Side-chain edits in a minibinder against RimM

The target was ribosome maturation factor RimM from Eubacteriales, possibly a single domain of it.

Target sequence: MVDYIKIGAIVSVHGINGEVKIYPITDNPDRFMDLDYVFIGKDESEPVRYDVKKVRIYNGFPLVQFKSVNDRNAAELLREYNIYVDRENTVKLPEGRYLICDLINSDIYEDDKKIGVLTDVLQTGANDVYVVKELNGNELLLPVIKDCILNVDIQNNRIDVHVMEGLRDDPI

Starting binder sequence: SRIVMLMRVWLLTLKSQGELPKYKDMPPEDLKKEFFKAYGLDPKILGNKKDFNNFVYDIKRFAQ

Folding the sequences together gives this model.
Amino acid sequence: MVDYIKIGAIVSVHGINGEVKIYPITDNPDRFMDLDYVFIGKDESEPVRYDVKKVRIYNGFPLVQFKSVNDRNAAELLREYNIYVDRENTVKLPEGRYLICDLINSDIYEDDKKIGVLTDVLQTGANDVYVVKELNGNELLLPVIKDCILNVDIQNNRIDVHVMEGLRDDPI
Amino acid sequence: SRIVMLMRVWLLTLKSQGELPKYKDMPPEDLKKEFFKAYGLDPKILGNKKDFNNFVYDIKRFAQ
């Protein structure tokens, strides 16, 4: 299974030679200059590889031309699609972002007590959500924010959390 | 239900970030669209009406 990390979205076509304008979600748009290939799709399930022909930065936005996309009509087919990278390009990830495959099966601890295991990550445009299977079998959803995800130790397969009041099932 | 848990996640995230007052007087239909947008869900999915009404009430209660 290959995990993908979203790094932006195609928001418009630029010019007649098939350049597309990217709205980046990375904190450094210059990182697009280092990419030889990306994956494009409506979601991360099976995005398609596109090899990069050239990249330039204009007003903080990457303008990208792909080797297989050489005119405006071809580029228009990509409008509103998302752009992803794979593990080989993870060095471009912002600090605090991780591949899902590196997170899956991590032990979840609160106050040095294991409360469950991470089973899935829901990727959103803002805050990812960790899906935890608690020891009692219940599902617990944790927002990836500083108040909730306190530390991620990929090497030891351990994530330390604070379960904010109201996140567990209660009588509602 | 995962939808109810996501409603709670969104509520508590908004509260933690000081964003909750932005939503307290939003019409319920717009609030529903914003919730489904936040998690990439199809806004045409009809959730349990009771659960969503409880969520609207919780937003108002926690936003004070």

All structures here were modeled, and every effect on binding is a prediction drawn from them rather than a measurement.

The first trial made the binder edits Val9→Leu and Ala38→Leu. Val9, in helix 1, rested on the target's Leu141 and Pro143, while Ala38, in helix 3, only grazed its Thr124. The predicted effect was neutral, and the starting binder remained the best design so far. Leu9 reached further, to the target's Val129, Leu142 and Leu167, and Leu38 lay against Gly125 with a hydrogen bond between their backbones. The added contacts brought no net gain.

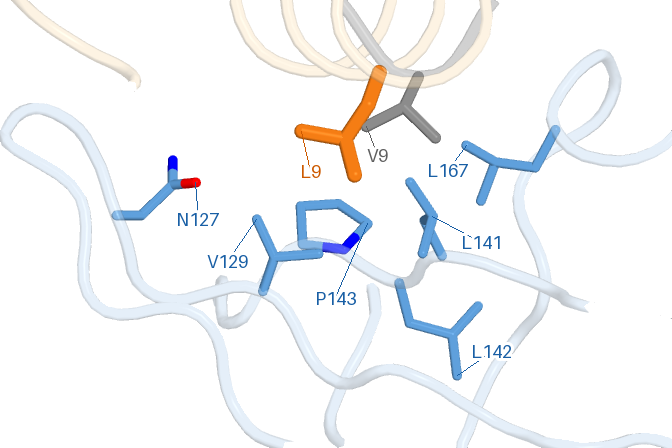
Val9→Leu near the target's Leu141, Pro143 and Leu167, with the old side chain in gray, the new one in orange and target residues in blue. Throughout, dashed lines are the polar contacts of just the one model drawn; some don't hold up in repeat predictions, and the text doesn't count them.

The second trial paired Leu6→Tyr with Leu12→Tyr in helix 1. Leu6 leaned on the target's Leu141, and Leu12 on its Gly166 and Leu167. The pair was computed to be strongly unfavorable and was dropped. Tyr6 added the target's Leu122, while Tyr12 traded Gly166 for Met164 and hydrogen-bonded to the Glu165 backbone. Rigid rings with polar tips may have fitted these greasy surfaces less well than leucine.

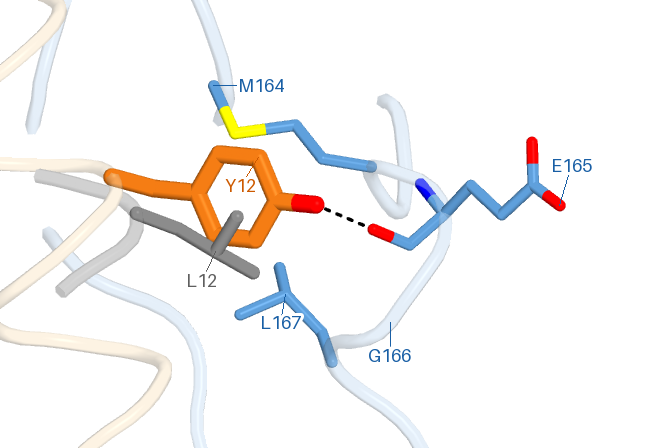
Leu12→Tyr beside the target's Met164, Glu165, Gly166 and Leu167.

Trp10→Phe and Ala38→Glu came next. Trp10, in helix 1, had no lasting contact with the target, and Ala38 just brushed the target's Thr124. This variant outperformed the starting binder in silico and became the best design so far. Phe10 also stayed clear of the target. Glu38 settled against the target's Gly125, with hydrogen bonds from its backbone to Thr124 and Gly125 and from its side chain to the Ala126 backbone, although the binder's Tyr39 stopped packing on Thr124. A carboxylate suits a loop with exposed backbone amides, which could explain the gain, but Phe10 may have contributed.

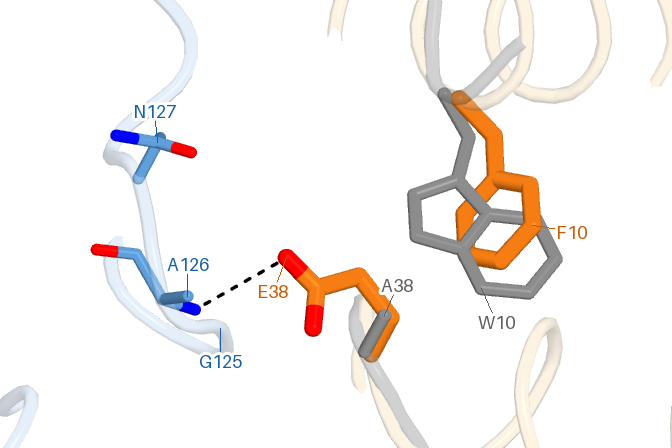
Ala38→Glu and Trp10→Phe with the target's Gly125, Ala126 and Asn127, the old binder laid onto the new pose.

The fourth trial combined Arg2→Tyr with Tyr39→Phe. Arg2, early in helix 1, formed a salt bridge with the target's Glu139, and the backbone of Tyr39, in helix 3, hydrogen-bonded to its Thr124. The predicted effect was negative, so neither edit was kept. Tyr2 lay on the target's Leu122 and Leu141, and Phe39 on Thr124. The binder's Glu38 and Phe62 also gained contacts, but these apparently could not repay the lost charge pair or the missing hydroxyl at position 39.

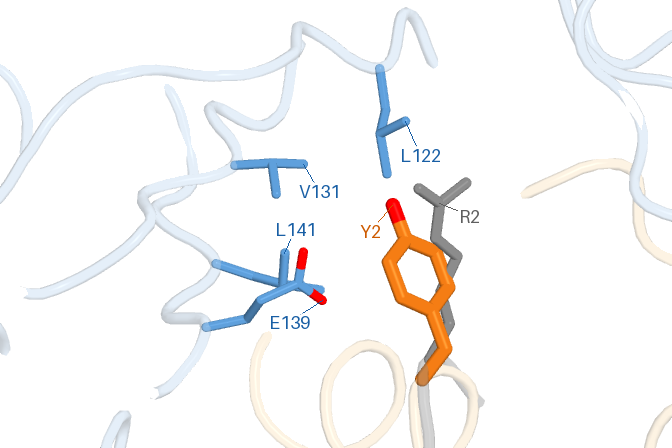
Arg2→Tyr among the target's Leu122, Val131, Glu139 and Leu141, with the old binder overlaid on the new pose.

In the fifth trial, Leu12→Ala shortened the side chain covering the target's Gly166 and Leu167, and Leu41→Gln changed a loop residue with no regular target contact. These edits were expected to hurt badly and were discarded. Ala12 touched the target's Met164 and Leu167, Gln41 stayed off the interface, and the binder's Glu38 no longer packed on Gly125. A methyl group probably buried too little surface, and a polar residue at 41 may also have unsettled the binder's fold.

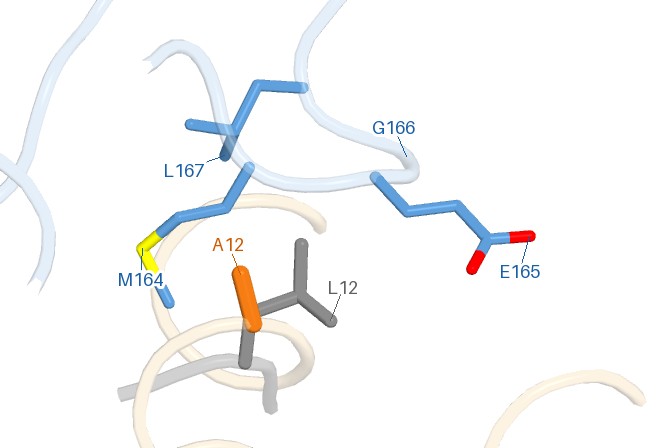
Leu12→Ala next to the target's loop from Met164 to Leu167.

The sixth trial made Val9→Ala and Glu38→Ala. Val9 sat on the target's Leu141 and Pro143, and Glu38 held the loop from Thr124 to Ala126. The variant underperformed the best design so far by a wide margin in silico. Ala9 kept only Pro143, while Ala38 made backbone hydrogen bonds to the target's Gly125 and Ala126 but had no side chain able to accept one. Lost hydrophobic cover and a looser hold on the loop were both plausible causes.

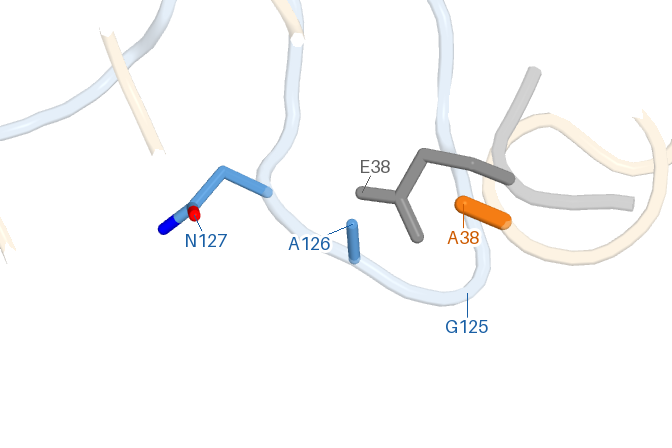
Glu38→Ala beside the target's Gly125, Ala126 and Asn127.

Arg2→Pro and Arg8→Glu then replaced the arginines of helix 1. Arg2 paired with the target's Glu139, and Arg8 lay against Asp169 and hydrogen-bonded to its backbone. The predicted effect was severely negative, and the edits were rejected. The variant could not be placed reliably on the target, so its contacts were unknown. Removing positive charge and putting a carboxylate near the acidic tail probably spoiled the electrostatic match.

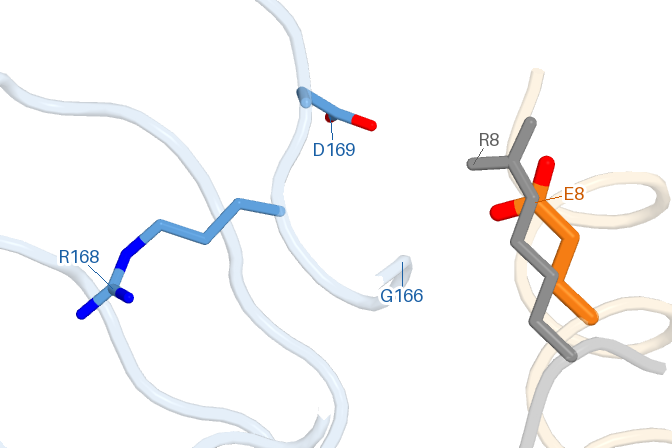
Arg8→Glu near the target's Gly166, Arg168 and Asp169.

The eighth trial joined Leu12→Ala to Phe52→Leu. Leu12 covered the target's Gly166 and Leu167, whereas Phe52, in helix 4, had no persistent target contact. The combination was computed to be unfavorable and was set aside. Ala12 retained only Leu167, Leu52 stayed away, and the binder's Glu38 again lost its packing on the target's Gly125. A second loss with Ala12 pointed toward the missing leucine, while the milder penalty suggested that Gln41 had added to the earlier one.

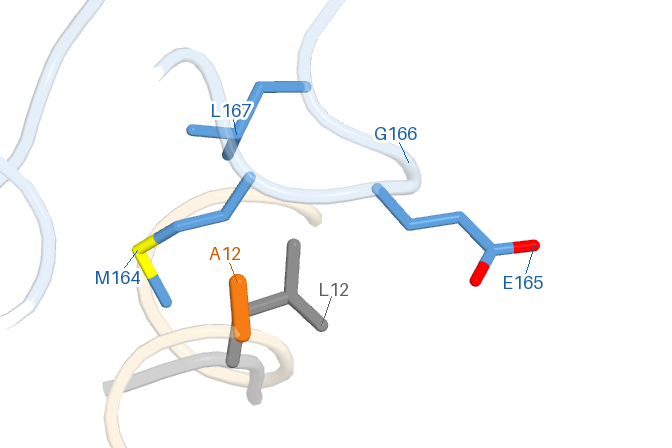
Leu12→Ala with the target's Met164, Glu165, Gly166 and Leu167.

Val9→Leu returned in the ninth trial, alongside Tyr39→Ala. Val9 touched the target's Leu141 and Pro143, and Tyr39 bonded through its backbone to Thr124. In silico, the variant fell far short of the best design so far, which stood. No dependable pose emerged. Since Leu9 had been tolerated in the first trial, albeit with other neighbors, suspicion fell on removing the ring of Tyr39, which had rested on the target's Val129 in the starting complex.

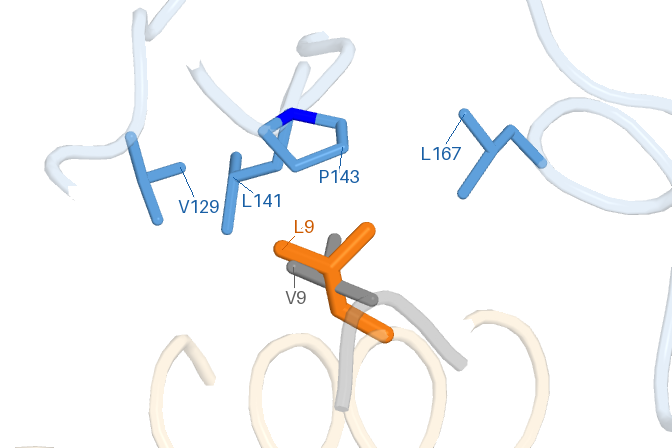
Val9→Leu among the target's Val129, Leu141, Pro143 and Leu167.

The tenth trial made Leu31→Ile in helix 3 and Leu46→Ser in a loop. Neither leucine was in steady contact with the target. The predicted effect was positive, and this became the best design so far, carrying Phe10 and Glu38 with it. Neither new residue engaged the target, so the contacts did not explain the gain. A change in the binder's own packing or loop shape was one possibility.

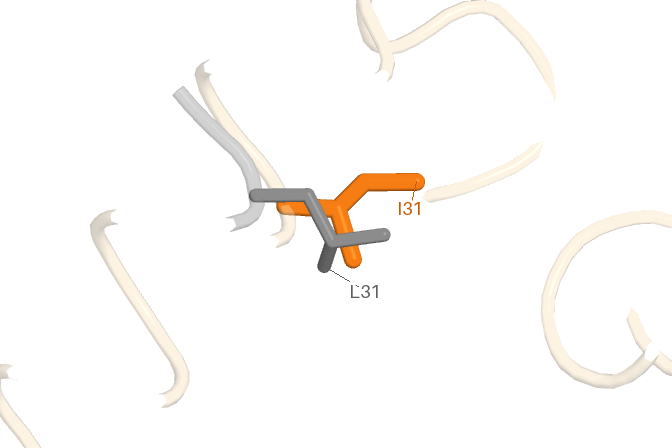
Leu31→Ile, with no target residue close enough to be drawn.

Phe52→Leu and Phe62→Leu followed, both in helix 4 and both at positions without a sustained hold on the target. The pair was computed to make little difference and was not adopted. The leucines remained off the interface, and the binder's Arg8 lost a hydrogen bond to the backbone of the target's Arg168. These positions seemed able to accept a smaller hydrophobic residue.

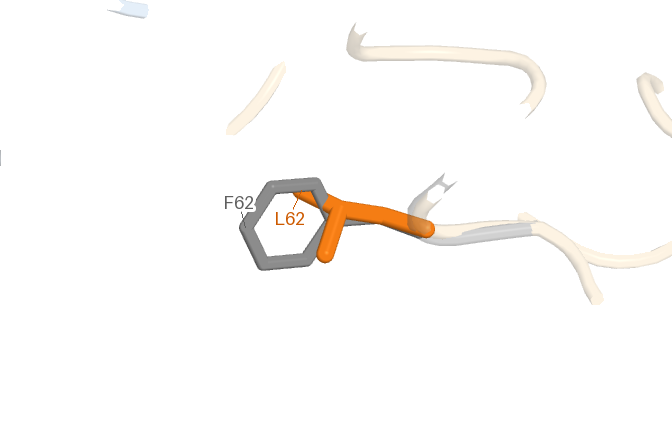
Phe62→Leu with the old binder laid onto the new pose and no target residue near enough to show.

The twelfth trial brought together Met5→Gln and Glu38→Ala. Met5, in helix 1, lay across the target's Glu139 and Leu141, and Glu38 gripped its loop from Thr124 to Ala126. The edits were expected to hurt considerably and went no further. Gln5 still touched Leu141 and hydrogen-bonded to the backbones of Glu139 and Leu141, but Ala38 merely skimmed Thr124. The new bonds evidently did not offset the lost grip on the loop, the cost of shedding water from a polar amide, or both.

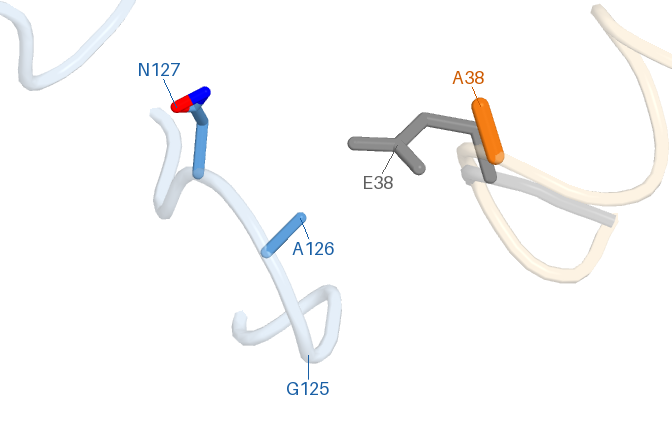
Glu38→Ala facing the target's Gly125, Ala126 and Asn127.

Next were Leu6→Phe and Leu12→Val, at the residues resting on the target's Leu141 and on its Gly166 and Leu167, respectively. The variant underperformed in silico, leaving the best design so far unchanged. Phe6 extended to the target's Leu122 and Val12 to Met164, but the binder's Arg8 lost its bond to the Asp169 backbone, and its Glu38 lost contacts with Thr124 and Gly125. Although both replacements were hydrophobic, their shapes may have seated the binder less well.

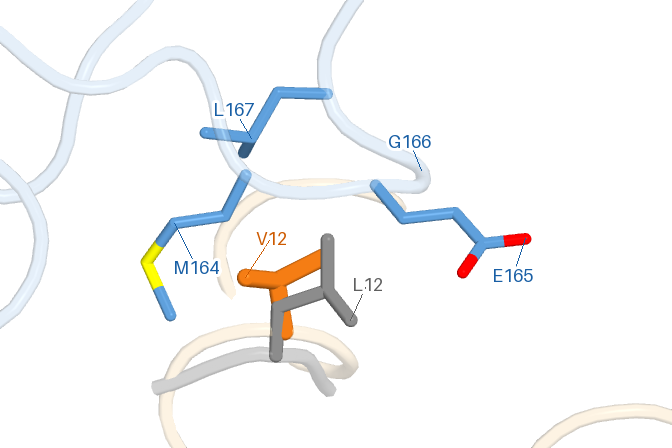
Leu12→Val against the target's Met164, Gly166 and Leu167.

The fourteenth trial made Val4→Pro in helix 1 and Asn53→Asp in helix 4, where neither original residue held on to the target. The predicted effect was negligible, and the edits were not carried forward. The new residues made no lasting contacts either, though the binder's Arg2 reached the target's Val131, Arg8 bonded to the Gly166 backbone, and Glu38 to that of Asn127. Proline was probably tolerated because the first turn of a helix has little need of backbone amide hydrogens.

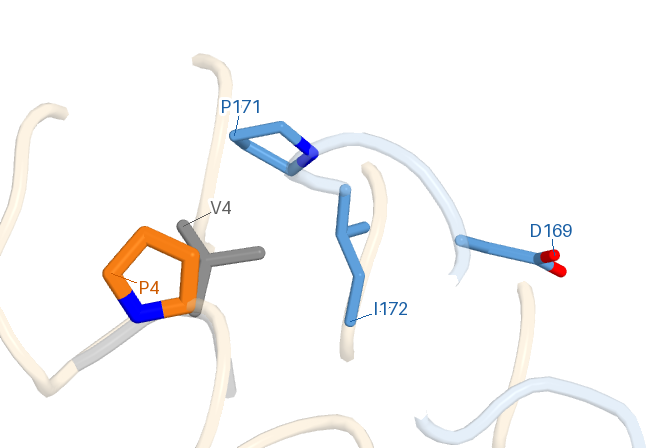
Val4→Pro near the target's Asp169, Pro171 and Ile172.

Met5→Leu was then tried with Glu38→Pro. Met5 spanned the target's Glu139 and Leu141, while Glu38 hydrogen-bonded along Thr124, Gly125 and Ala126. This pair was computed to be highly unfavorable and was abandoned. Leu5 touched the target's Leu141 and Asp169, Pro38 kept only the backbone bond to Gly125, and the binder's Arg8 lost its bond to the Asp169 backbone. Proline lacks a carboxylate and can distort a helix, which likely mattered, though branched Leu5 may have shared the blame.

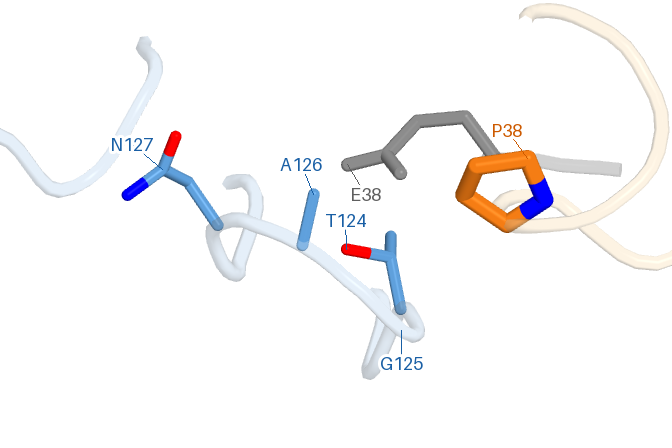
Glu38→Pro beside the target's Thr124, Gly125, Ala126 and Asn127.

The sixteenth trial made Leu6→Val, at the contact with the target's Leu141, and Leu12→Lys, at the contact with its Gly166 and Leu167. A large negative effect was predicted, and both leucines stayed. Val6 hardly reached the target's Leu122 and Leu141, Lys12 touched only Leu167, and the binder's Arg8 loosened its hold on Arg168 and Asp169. Valine was probably too short, and lysine brought a charge to a nonpolar patch.

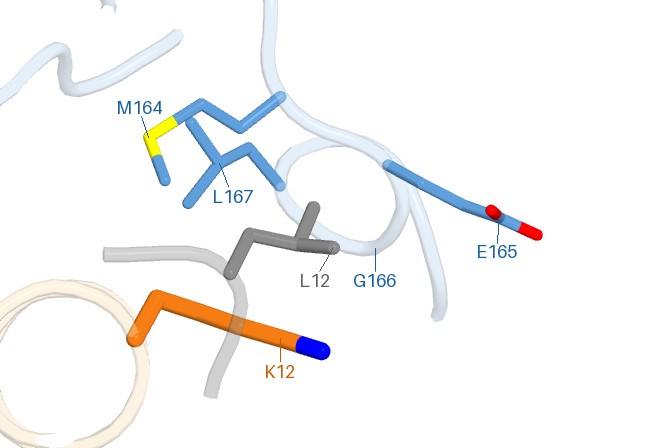
Leu12→Lys alongside the target's loop from Met164 to Leu167.

Val9→Asp and Gln17→Arg both changed helix 1. Val9 nestled against the target's Leu141 and Pro143, and Gln17 lightly touched its Asn127 and Ile145. The variant underperformed drastically in silico and was rejected. Its position on the target was too uncertain to assign contacts. Burying a carboxylate among hydrophobic side chains is costly, making Asp9 the likelier cause, although Arg17 was not tested separately.

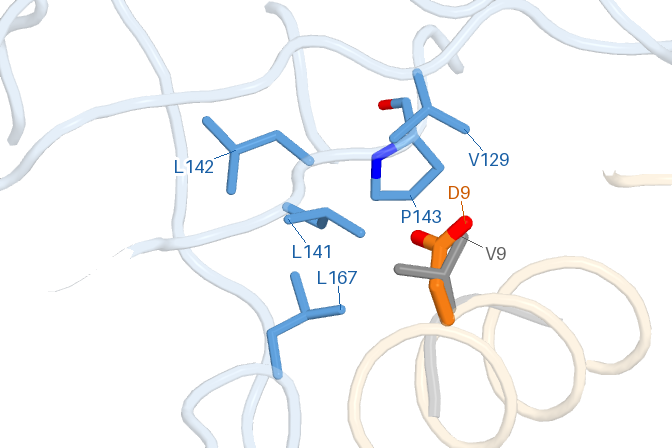
Val9→Asp among the target's Val129, Leu141, Pro143 and Leu167, with the variant laid onto the earlier design's pose.

The eighteenth trial combined Val9→Pro with Glu38→Tyr, altering the contacts with the target's Leu141 and Pro143 and with its loop from Thr124 to Ala126. The edits were expected to hurt and were not retained. Pro9 touched the target's Val129 and Pro143, while Tyr38 lay on Ala126 and hydrogen-bonded to Asn127. The binder shifted, so that its Arg2 left the target's Glu139 for the Gln123 backbone and its Leu6 left Leu141 for Thr124. A proline within helix 1 or the bulkier ring could have forced this rearrangement.

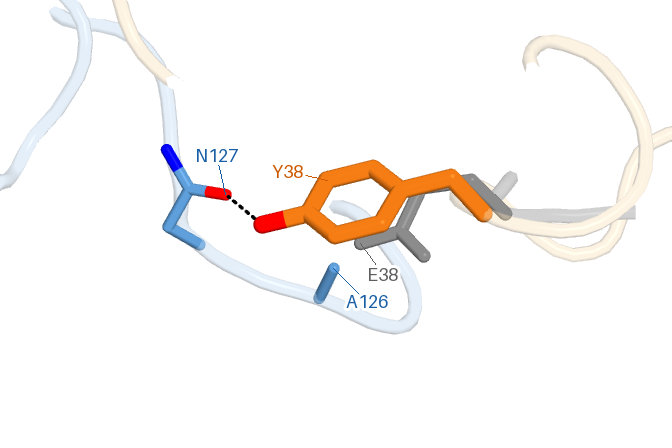
Glu38→Tyr by the target's Ala126 and Asn127, with the old binder overlaid on the new pose.

Ser1→Phe and Leu12→Phe formed the nineteenth trial. Ser1, at the binder's free end, grazed the target's Asp169, and Leu12 covered its Gly166 and Leu167. The pair was computed to be very unfavorable and was dropped. Phe1 only skimmed the target's Glu139, and Phe12 kept leucine's partners, but the binder's Glu38 lost its backbone bond to Thr124 and its packing on Gly125. The ring at 12 may have propped the binder away from that loop, though a role for Phe1 could not be excluded.

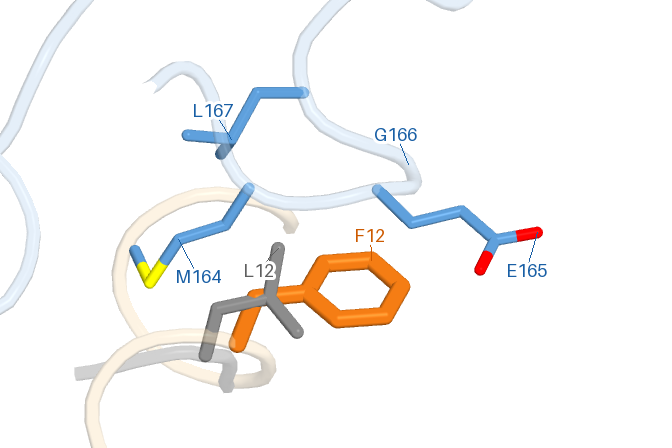
Leu12→Phe near the target's Met164, Glu165, Gly166 and Leu167.

The best design overall came from the tenth trial and carried Trp10→Phe, Leu31→Ile, Ala38→Glu and Leu46→Ser. It far outperformed the starting binder in silico, and its interface was modeled with confidence.

Final binder sequence: SRIVMLMRVFLLTLKSQGELPKYKDMPPEDIKKEFFKEYGLDPKISGNKKDFNNFVYDIKRFAQ

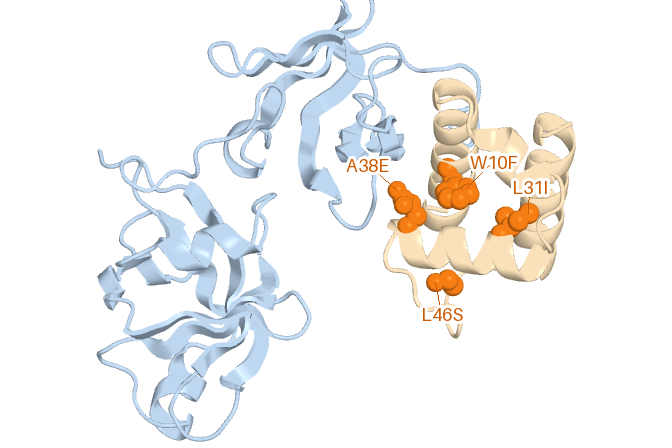
The whole final complex, with the target in pale blue, the binder in pale orange and the side chains that differ from the start as orange spheres.

For this target, the predictions favor a helix that lays medium-sized hydrophobic side chains on an exposed strand and the loop nearby. The binder's Met5, Leu6 and Val9 covered the target's Leu141, with Val9 also on Pro143, and Leu12 covered Gly166 and Leu167. Leucine appeared acceptable at 9, whereas every variant with a smaller, aromatic or charged residue at 12 lost ground. Around this patch, the models favor arginines at binder positions 2 and 8 to pair with the target's Glu139 and Asp169, and they retained a hydrogen bond from the binder's Ser16, never varied, to Asp147. On helix 3, they favor glutamate at 38 for the target's loop from Thr124 to Ala126, and tyrosine at 39 over Val129.

The predictions argue against putting charge in the hydrophobic patch, reversing the charge that faces the acidic tail, trimming contact residues to alanine, placing proline at interface positions, or adding bulk simply to touch more of the target. Positions away from the interface also deserve attention. Because all edits came in pairs, each preference for a single position remains an inference.